# Fitting a minibinder to the chromophore lyase CpcS/CpeS

The starting design is a 64-residue minibinder whose two helices, joined by a loop, lie against the β-strands of the chromophore lyase CpcS/CpeS from Paulinella. All structures and changes in binding described here come from computation rather than measurement.

Target sequence: MNKAETAMMVFPPSSIEDFLSLCTGQWMALCSSFELSKSENNWHSSEKSMITIELSSLEGKFKQVVINTTSNTATTRYFSLDGHFTSEDSSFGQWSFRTDGSLELTWRNLLREEEEHERIWFTKPNLRLCSKITLNPDSTLLEAKFHSEIRRLNQGII

Starting design: MSKKDKKRKEKEQERKEEKELVKEKKEAHRRFEKIFKKILNKASSSGKSKKIISTEDIHELILD

Predicted starting complex, target first:
């Protein structure tokens, strides 16, 4: 989704469909991470990436594909209207669209026995913010990440 | 108003908007990092606290 298209959308989004639609496009991302299992000198890191987000509808679900073109990885999630989502790696989770306009995702990584919480919001149509925390089973904080994503402009073509 | 003037004003507005996004992004990261540096300093100095911070807490602190 380019800048001109986002300027024509209603903001802030008021539904899961409108929220996920606003997520689509190309983004320049900066991720700040704190890994609390590391020594104090190495617990913080920062990384830049380029992200493409695609959305499609299939059988009453919204399929979201998030492609990190810098690391050449992709994540796929299927959002159901009943407040659940699944991913290609068979993770099961819940989503909640909050009254403050943010989307909250919660899932459990069964292989690692870690609980993941993610919250995504927009302060402007072209600035997407995301925080994520990872907890072990006794609720100890293992990791915290914060992404800021600025939409890559594709204006002036039409 | 000429076509050149309209194009110049549009480019200037886009640059202003881009600069505002970058400023807001930087401030958000600064606030996020400040939160966790404080949490880690308290845990280090006061013994062990399993302080639970939620994504809602982070969201609220960044919005301020």
């Amino acid at each position: 989704m380019n800048k001109a298209e986002t300027a024509m959308m209603v903001f802030p989004p008021s539904s899961i469909e409108d929220f996920l639609s606003l997520c689509t496009g190309q983004w320049m991302a900066l991720c700040s991470s704190f890994e609390l299992s590391k020594s104090e000198n190495n617990w913080h890191s920062s990384e830049k990436s380029m992200i493409t987000i695609e959305l499609s509808s299939l059988e009453g679900k919204f399929k979201q594909v998030v492609i990190n073109t810098t690391s050449n990885t992709a994540t796929t999630r299927y959002f159901s209207l009943d407040g659940h989502f699944t991913s290609e790696d068979s993770s099961f989770g819940q989503w909640s669209f909050r009254t403050d306009g943010s989307l909250e995702l919660t899932w459990r990584n069964l292989l690692r026995e870690e609980e993941e919480h993610e919250r995504i919001w927009f302060t402007k149509p072209n600035l997407r913010l995301c925080s994520k925390i990872t907890l072990n089973p006794d609720s100890t904080l293992l990791e915290a990440k914060f992404h800021s994503e600025i939409r890559r402009l594709n204006q002036g073509i039409i | 108003m000429s076509k050149k003037d309209k194009k110049r004003k549009e480019k200037e507005q886009e640059r202003k908007e881009e600069k505002e996004l970058v400023k807001e992004k930087k401030e958000a990261h600064r606030r996020f990092e400040k939160i966790f540096k404080k949490i880690l300093n308290k845990a280090s100095s006061s013994g062990k606290s399993k302080k639970i911070i939620s994504t809602e807490d982070i969201h609220e602190l960044i919005l301020d």

The binder's long first helix meets the target from Leu21 to Leu40, crossing the rings of target Phe146, Phe34 and Trp43. Its short second helix lies near target Arg119 and Trp121. Each round makes substitutions in the reference, meaning the best binder so far, and they carry forward only if the variant takes its place.

## Round 1: Leu21Tyr/Ser44Ala/His59Leu

Binder Leu21 rests against target Lys124, Asn126 and Ile150, Ser44 grazes target Glu40, and His59 lies on target Arg119 and Trp121. What happens when one helix gains a ring and the other loses one?

Result: Predicted affinity decreases sharply. Tyr21 adds target Leu127, but Leu59 leaves Trp121 and hardly reaches Arg119, and the binder shifts. Losing the flat side chain at 59 may contribute, though its effect is not isolated.

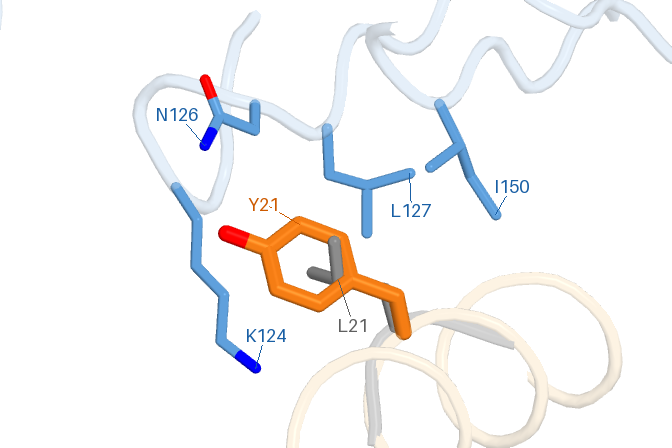
Leu21Tyr, with the old side chain gray, the new one orange, and target Lys124, Asn126, Leu127 and Ile150 blue. Dashes in these pictures mark polar contacts in a single prediction; the description keeps to bonds found in a majority of the models.

## Round 2: Val22Met/Glu24Met/Phe32Tyr

Binder Val22 brushes target Ile150, while Glu24 hydrogen-bonds to target Thr123 and forms a salt bridge with Lys124. Phe32 nestles among target Ser32, Phe34, Ala144, Lys145 and Phe146. How do two methionines and an added hydroxyl fare?

Result: The set is predicted to impair binding. Met22 settles against Ile150, but Met24 makes neither polar link, and Tyr32 keeps only the two target phenylalanines in a shifted pose. The extra nonpolar contact probably cannot repay these losses.

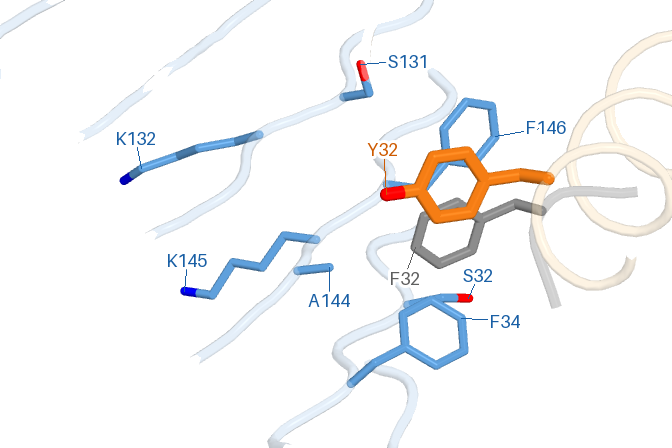
Phe32Tyr among target residues including Ser32, Phe34 and Phe146.

## Round 3: Lys25Ser/Thr55Pro/His59Phe

Binder Lys25 lies along target Leu30, Ser148 and Ile150. Thr55 meets target His117, Glu118 and Ile133, and His59 meets target Arg119 and Trp121. What do a short serine, a rigid proline and a nonpolar ring bring?

Result: Together they are predicted to be harmless, and the reference stays. Ser25 hydrogen-bonds to Ser148, Pro55 touches target His117 and Leu135, and Phe59 moves from Trp121 toward His117 and Ile133. Gains and losses appear to balance.

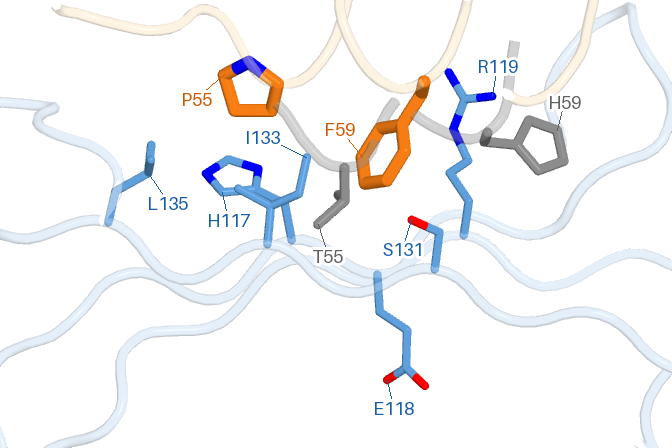
His59Phe and Thr55Pro near target His117, Arg119 and Ile133, with the old binder laid onto the new pose.

## Round 4: Glu24Asp/Ala28Asn/Phe36Tyr

Binder Glu24 links to target Thr123 and Lys124, Ala28 faces target Phe146, and Phe36 contacts target Phe34 and Ala144. What follows from shortening the acid and making the other two more polar?

Result: The variant is much less likely to bind, by the model, which finds no reliable placement for it. No contacts can be read, but burying polar groups against nonpolar rings is one plausible cost.

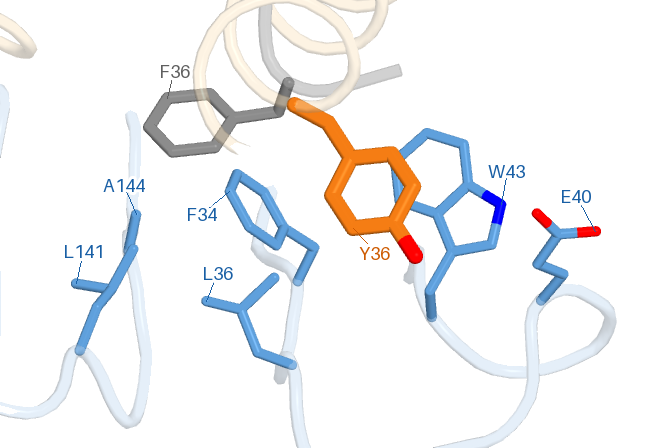
Phe36Tyr with target Phe34, Trp43, Leu141 and Ala144.

## Round 5: Glu14Gln/Phe32Glu/Ile58Thr

Binder Glu14 only skims target Lys3, Phe32 sits against target Phe34 and Phe146, and Ile58 touches target Ser131. How does the interface respond when two hydrophobic residues become polar?

Result: The calculation disfavors the change. Glu32 contacts target Trp121 and Phe146 but leaves Phe34, and Thr58 has no lasting partner. The binder shifts, and its His29 loses a hydrogen bond to the backbone of target Leu30. A charge among aromatic rings is probably expensive to strip of water.

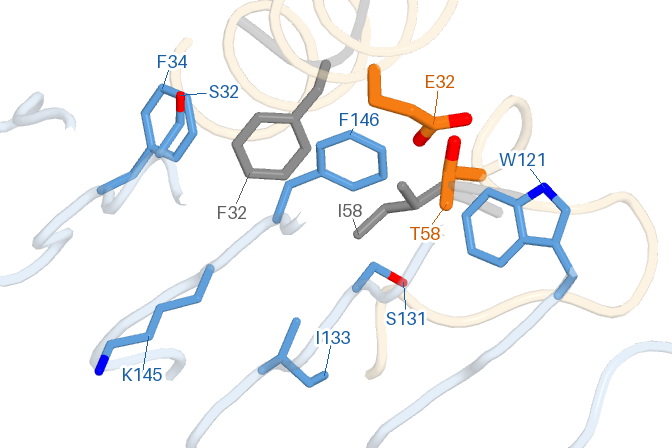
Phe32Glu and Ile58Thr with target Phe34, Trp121, Ser131 and Phe146.

## Round 6: His29Gln/Glu33Tyr/Leu63Met

Binder His29 hydrogen-bonds to target Ser148 and the Leu30 backbone. Glu33 bonds to target Ser32 and His44, and Leu63 just reaches target Trp121 and Thr123. What comes of rearranging this polar network and lengthening residue 63?

Result: Predicted affinity increases, and this variant becomes the reference. Gln29 keeps the histidine's hydrogen bonds and adds one to Ser32. Tyr33 lies against target Phe34, Trp43 and His44, while Met63 makes fuller contact with Trp121 and Thr123. The substitutions may cooperate, with glutamine satisfying the serine while tyrosine covers an aromatic patch.

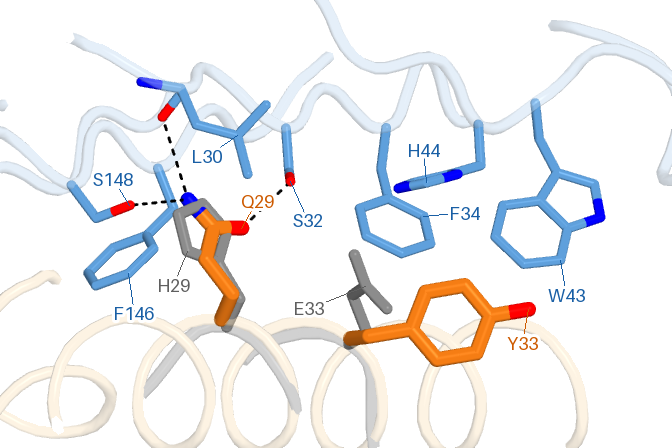
His29Gln and Glu33Tyr with target Leu30, Ser32, Phe34, Trp43, His44 and Ser148.

## Round 7: Glu10Leu/Lys51Ile/His59Phe

Neither Glu10 in the binder's first helix nor Lys51 in its loop holds a steady contact, while His59 still lies on target Arg119 and Trp121. What if all three become hydrophobic?

Result: The combination is predicted to improve binding and carries forward as the new reference. Ile51 nestles against target Leu36 and Leu141 and pairs its backbone with that of Leu141. Phe59 keeps both old partners and adds target Asp100, while Leu10 stays unengaged. Anchoring the loop is an attractive explanation, since Phe59 also appeared in the neutral round 3, but no substitution is tested alone.

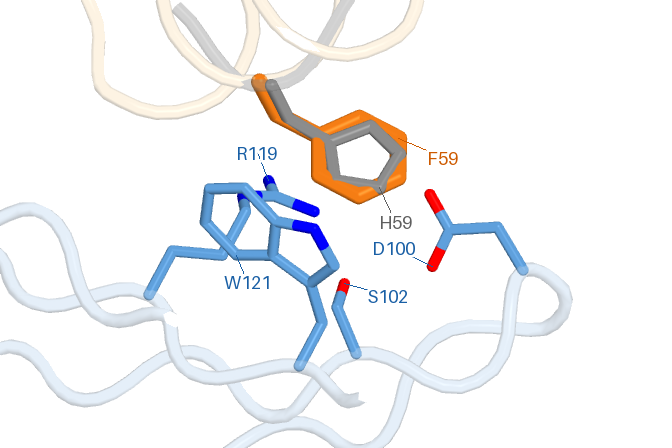
His59Phe with target Asp100, Ser102, Arg119 and Trp121.

## Round 8: Met1Leu/Ile53Val/Ile58Phe

Binder Met1 has no stable partner, Ile53 rests on target Leu141, and Ile58 now only grazes target Ser131 and Ile133. What does trimming one isoleucine and enlarging the other do?

Result: This set is predicted to be harmful. Val53 keeps Leu141 and gains a backbone hydrogen bond with target Ser139, and Phe58 reaches Ile133. However, binder Phe32 loses target Ser32 and Ala144, suggesting that the local gains disturb the first helix's fit.

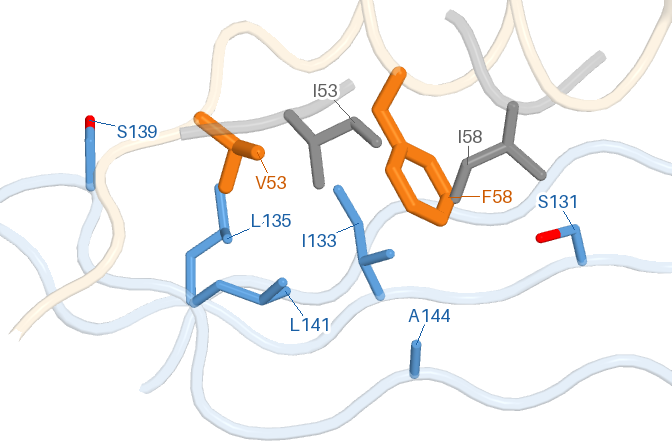
Ile53Val and Ile58Phe with target Ser131, Ile133, Ser139 and Leu141.

## Round 9: Phe32Trp/Lys50His/Ile58Leu

Binder Phe32 adjoins target Phe34 and Phe146, Lys50 touches target Thr140 and hydrogen-bonds to the Asp138 backbone, and Ile58 skims target Ser131 and Ile133. How does a larger central ring fare alongside the other two changes?

Result: The calculation strongly disfavors the variant and yields no trustworthy pose. Crowding at 32 or loss of the loop's hydrogen bond could matter, but there are no contacts to decide between them.

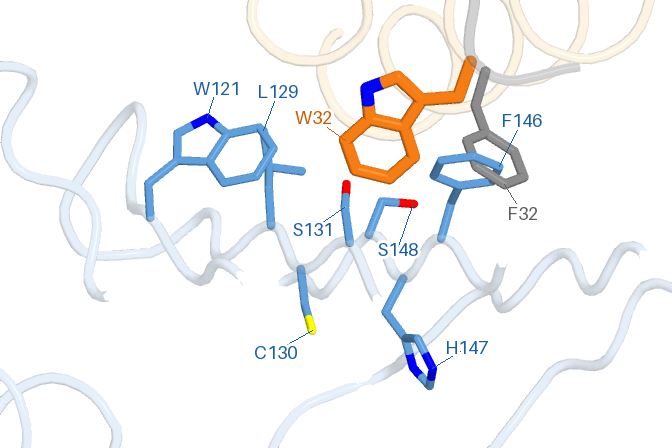
Phe32Trp with target Trp121, Leu129, Ser131 and Phe146.

## Round 10: Lys37Leu/Lys50Arg/Glu56Ile

Binder Lys37 leans on target Trp43, Lys50 bonds to the backbone of target Asp138, and Glu56 brushes target Arg119. What is the effect of replacing these three charged residues?

Result: Predicted affinity decreases greatly. Leu37 scarcely reaches Trp43, Arg50 lacks the backbone bond, and Ile56 finds no steady partner. Binder Glu24 also loses its bond to target Thr123, and Tyr33 leaves Trp43. These scattered losses seem to outweigh new hydrogen bonds from binder Lys25 and Gln29.

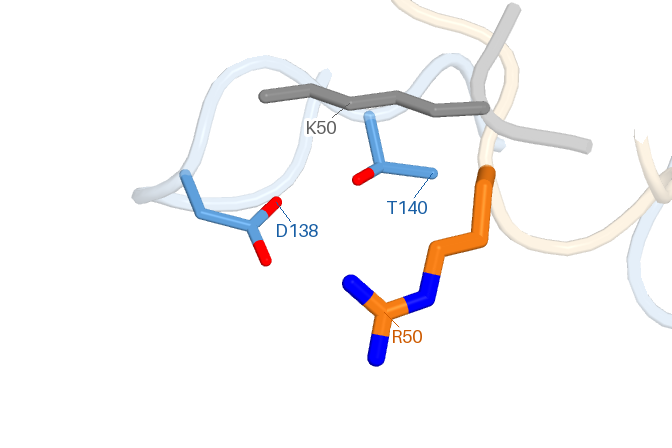
Lys50Arg with target Asp138 and Thr140.

## Round 11: Phe32His/Phe59Gly/Ile62Gln

Binder Phe32, Phe59 and Ile62 together cover the rings of target Phe34, Trp121 and Phe146. What happens with two hydrogen-bonding side chains and a glycine in their place?

Result: The substitutions are predicted to be very harmful. The binder adopts a different pose, with His32 bonding to target Ser32 and Ser148, the Gly59 backbone to target Arg119, and Gln62 to target Ser131. Those bonds probably cannot replace the hydrophobic burial, and glycine may also loosen the helix.

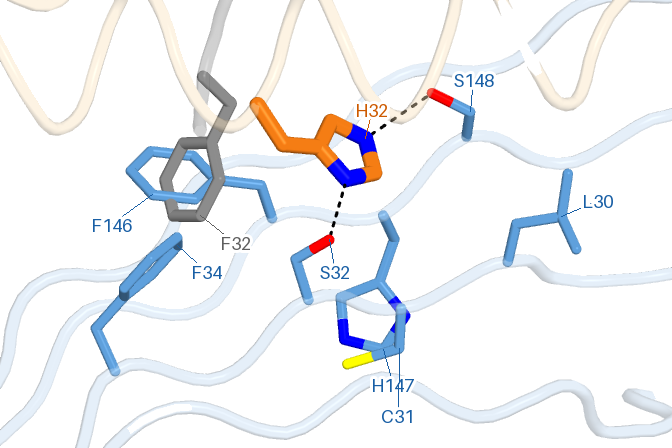
Phe32His with target Ser32, Phe34, Phe146 and Ser148.

## Round 12: Phe36Leu/Ser54Val/Thr55Leu

Binder Phe36 contacts target Phe34, Leu141 and Ala144, and Ser54 grazes target Ile133. Thr55 lies by target His117 and Arg119 and hydrogen-bonds to Glu104. How do three aliphatic replacements perform?

Result: By the model, this design is far less likely to bind, and its placement is uncertain. Serine and threonine often stabilize the start of a helix, so their removal may compound the loss of the ring at 36.

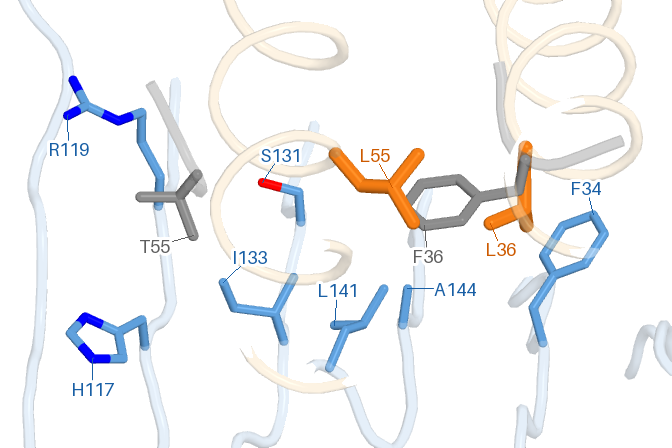
Thr55Leu and Phe36Leu near target Phe34, His117 and Leu141, with the variant laid onto the earlier design's pose.

## Round 13: Lys25Glu/Phe32Met/Phe59Ile

Binder Lys25 runs along target Leu30, Ser148 and Ile150, Phe32 spans target Phe34 and Phe146, and Phe59 covers target Asp100, Arg119 and Trp121. What follows from reversing a charge and exchanging two rings for other hydrophobic shapes?

Result: The exchange is predicted to impair binding. Glu25 keeps its neighbors and adds a bond to Ser148, but Met32 retains only Phe146 and Ile59 only Arg119. Thinner packing is the likely cost, which suggests that shape matters as well as hydrophobicity.

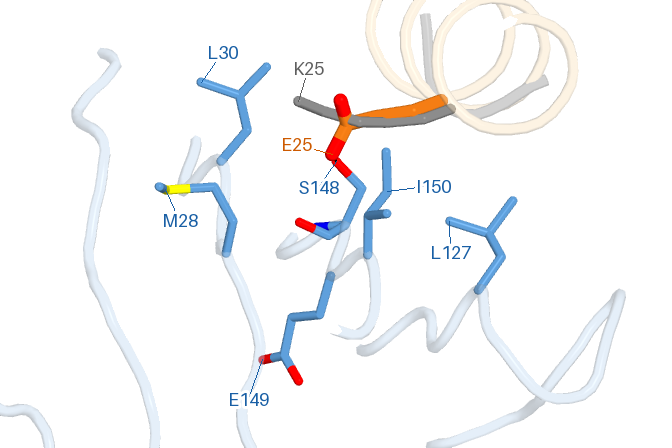
Lys25Glu with target Leu30, Ser148 and Ile150.

## Round 14: Gln29Leu/Lys50Ala/Phe59Met

Binder Gln29 hydrogen-bonds to target Ser32, Ser148 and the Leu30 backbone. Lys50 bonds to the backbone of target Asp138, and Phe59 rests on target Arg119 and Trp121. How do nonpolar side chains without rings serve here?

Result: A large decrease in affinity is predicted, with no dependable pose. Leucine and alanine side chains cannot form hydrogen bonds, so polar target groups may be left covered but unpaired.

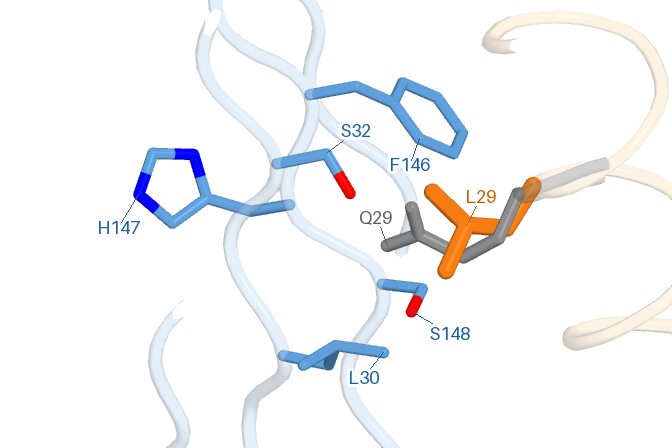
Gln29Leu near target Leu30, Ser32 and Ser148, with the variant laid onto the earlier design's pose.

## Round 15: Glu24Gln/Ala28Ile/Ile58Ser

Binder Glu24 pairs with target Lys124 and Thr123, Ala28 meets target Leu129 and Phe146, and Ile58 lightly touches target Ser131 and Ile133. What if the first loses its charge, the second grows and the third shrinks?

Result: The trio is predicted to impair binding severely, and the model cannot place the binder with confidence. Losing the salt bridge is a plausible cause, though serine at 58 could also weaken the binder's own packing.

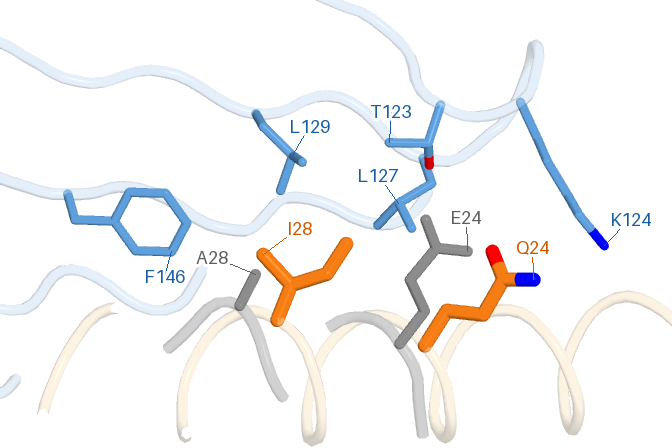
Glu24Gln and Ala28Ile with target Thr123, Lys124, Leu129 and Phe146.

## Round 16: Phe32His/Ile51Asn/Phe59Trp

Binder Phe32 contacts target Phe34 and Phe146, Ile51 sits against target Leu36 and Leu141, and Phe59 lies on target Arg119 and Trp121. How do two polar residues and a broader ring compare?

Result: Predicted affinity decreases. His32 again bonds to target Ser32 and Ser148 while leaving Phe34, and Asn51 keeps only the backbone pairing. Trp59 bonds to target Glu104 but leaves Trp121. The binder shifts and its Leu21 loses its packing, so the new polar bonds appear to come at the expense of nonpolar contact.

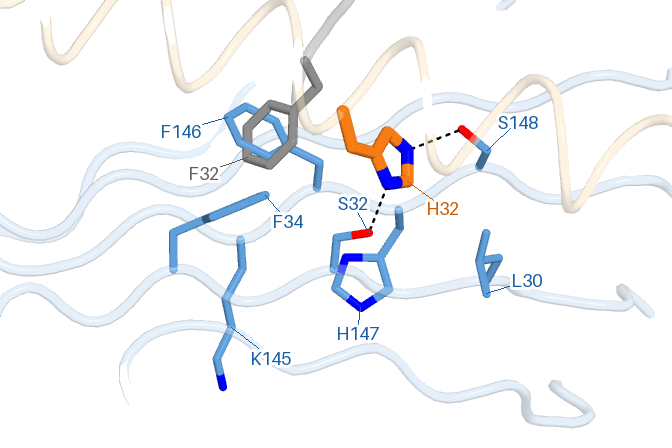
Phe32His with target Ser32, Phe34, Phe146, His147 and Ser148.

## Round 17: Phe32Trp/Phe36Leu/Ile62Phe

Binder Phe32 and Phe36 share target Phe34 and Ala144, while Ile62 touches target Trp121 and Phe146. What does redistributing the aromatic bulk do?

Result: The variant is disfavored by the calculation. Trp32 hydrogen-bonds to target Ser131 but leaves Phe34, Leu36 loses target Leu141, and Phe62 moves toward target His117 and Arg119. Binder Tyr33 and Leu40 both lose target Trp43. Poorer coverage of the target's aromatic residues probably contributes.

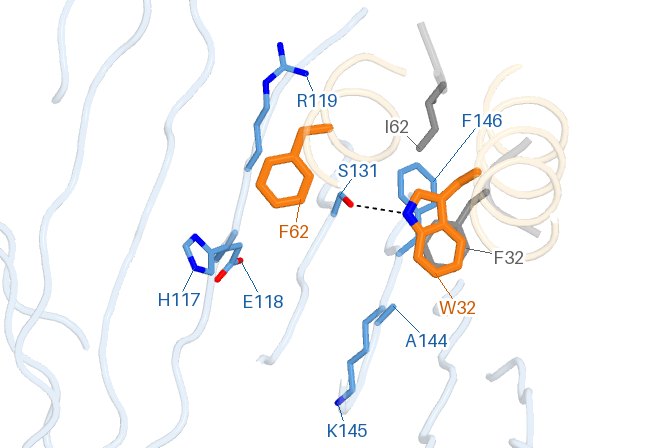
Phe32Trp and Ile62Phe with target His117, Arg119, Ser131 and Phe146.

## Round 18: Tyr33Leu/Ile53Gln/Met63Gln

Binder Tyr33 covers target Phe34, Trp43 and His44, Ile53 meets target Leu141, and Met63 meets target Trp121 and Thr123. What changes with a leucine and two amides?

Result: The model makes binding much less likely. Leu33 keeps only Phe34, Gln53 has no stable contact, and Gln63 merely brushes its partners. A new salt bridge from binder Glu56 to target Arg119 apparently cannot offset weaker packing at three sites.

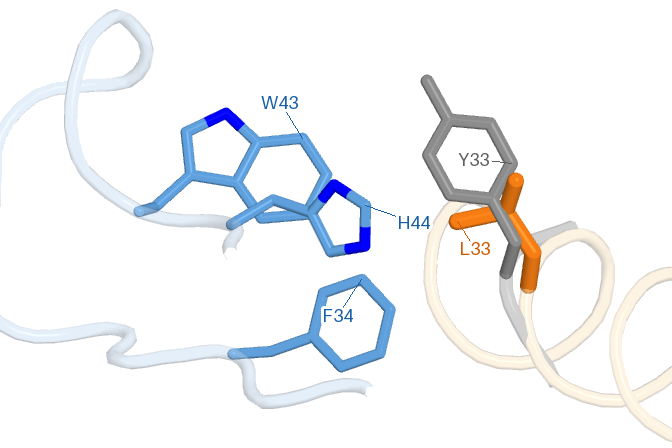
Tyr33Leu with target Phe34, Trp43 and His44.

## Round 19: Ala28Ile/Phe32Ile/Lys37Val

Binder Ala28 faces target Leu129 and Phe146, Phe32 reaches from target Phe34 to Phe146, and Lys37 leans on target Trp43. How do three β-branched side chains fit?

Result: Predicted affinity is essentially unchanged, and the reference stays. Ile28 and Val37 keep their predecessors' partners, and Ile32 touches fewer residues but still reaches both target phenylalanines. Added bulk at 28 may compensate for the smaller residue one helical turn away.

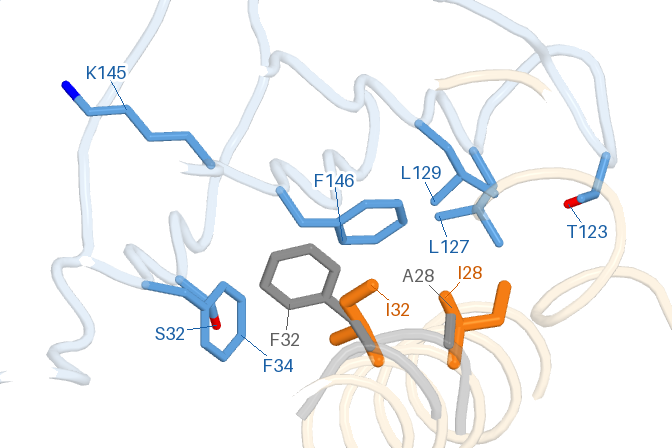
Phe32Ile and Ala28Ile with target Phe34, Leu129 and Phe146.

## The final design and what the target wants

The best design overall is the reference from round 7. It carries Glu10Leu/His29Gln/Glu33Tyr/Lys51Ile/His59Phe/Leu63Met, has a confidently modelled interface, and is predicted to bind better than the start.

Final design: MSKKDKKRKLKEQERKEEKELVKEKKEAQRRFYKIFKKILNKASSSGKSKIIISTEDIFELIMD

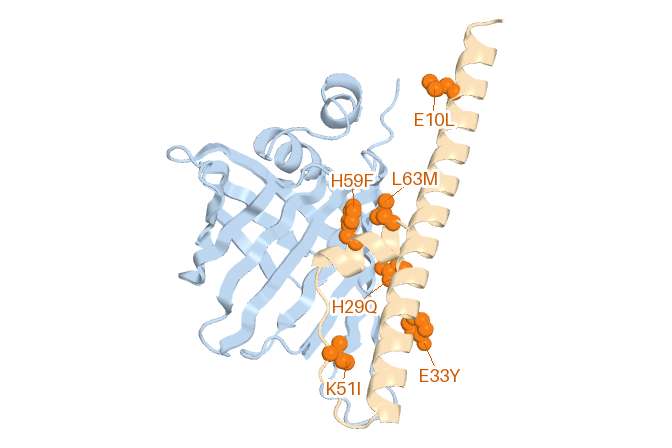
The final complex, with the target pale blue, the binder pale orange, and side chains that differ from the start as orange spheres.

The predictions favor a hydrophobic face on the binder's first helix, with Ala28, Phe32, Tyr33, Phe36 and Leu40 covering target Phe146, Phe34 and Trp43. At position 32 they favor a nonpolar side chain that reaches both target phenylalanines: phenylalanine, or isoleucine in the company of Ile28 and Val37. Beside this face they favor well-matched polar groups, with binder Glu24 pairing with target Thr123 and Lys124, and binder Gln29 with target Ser32, Ser148 and the Leu30 backbone.

In the binder's loop, the preferred arrangement has Lys50 bonding to the backbone of target Asp138, and isoleucines at 51 and 53 against target Leu141. In the second helix, it has a ring at 59 and nonpolar residues at 62 and 63 around target Trp121.

Because substitutions come in groups, each positional preference is an inference. Taken together, the predictions argue against replacing binder Glu24 or Phe36, putting polar or oversized residues at 32, and giving up nonpolar packing merely to gain hydrogen bonds.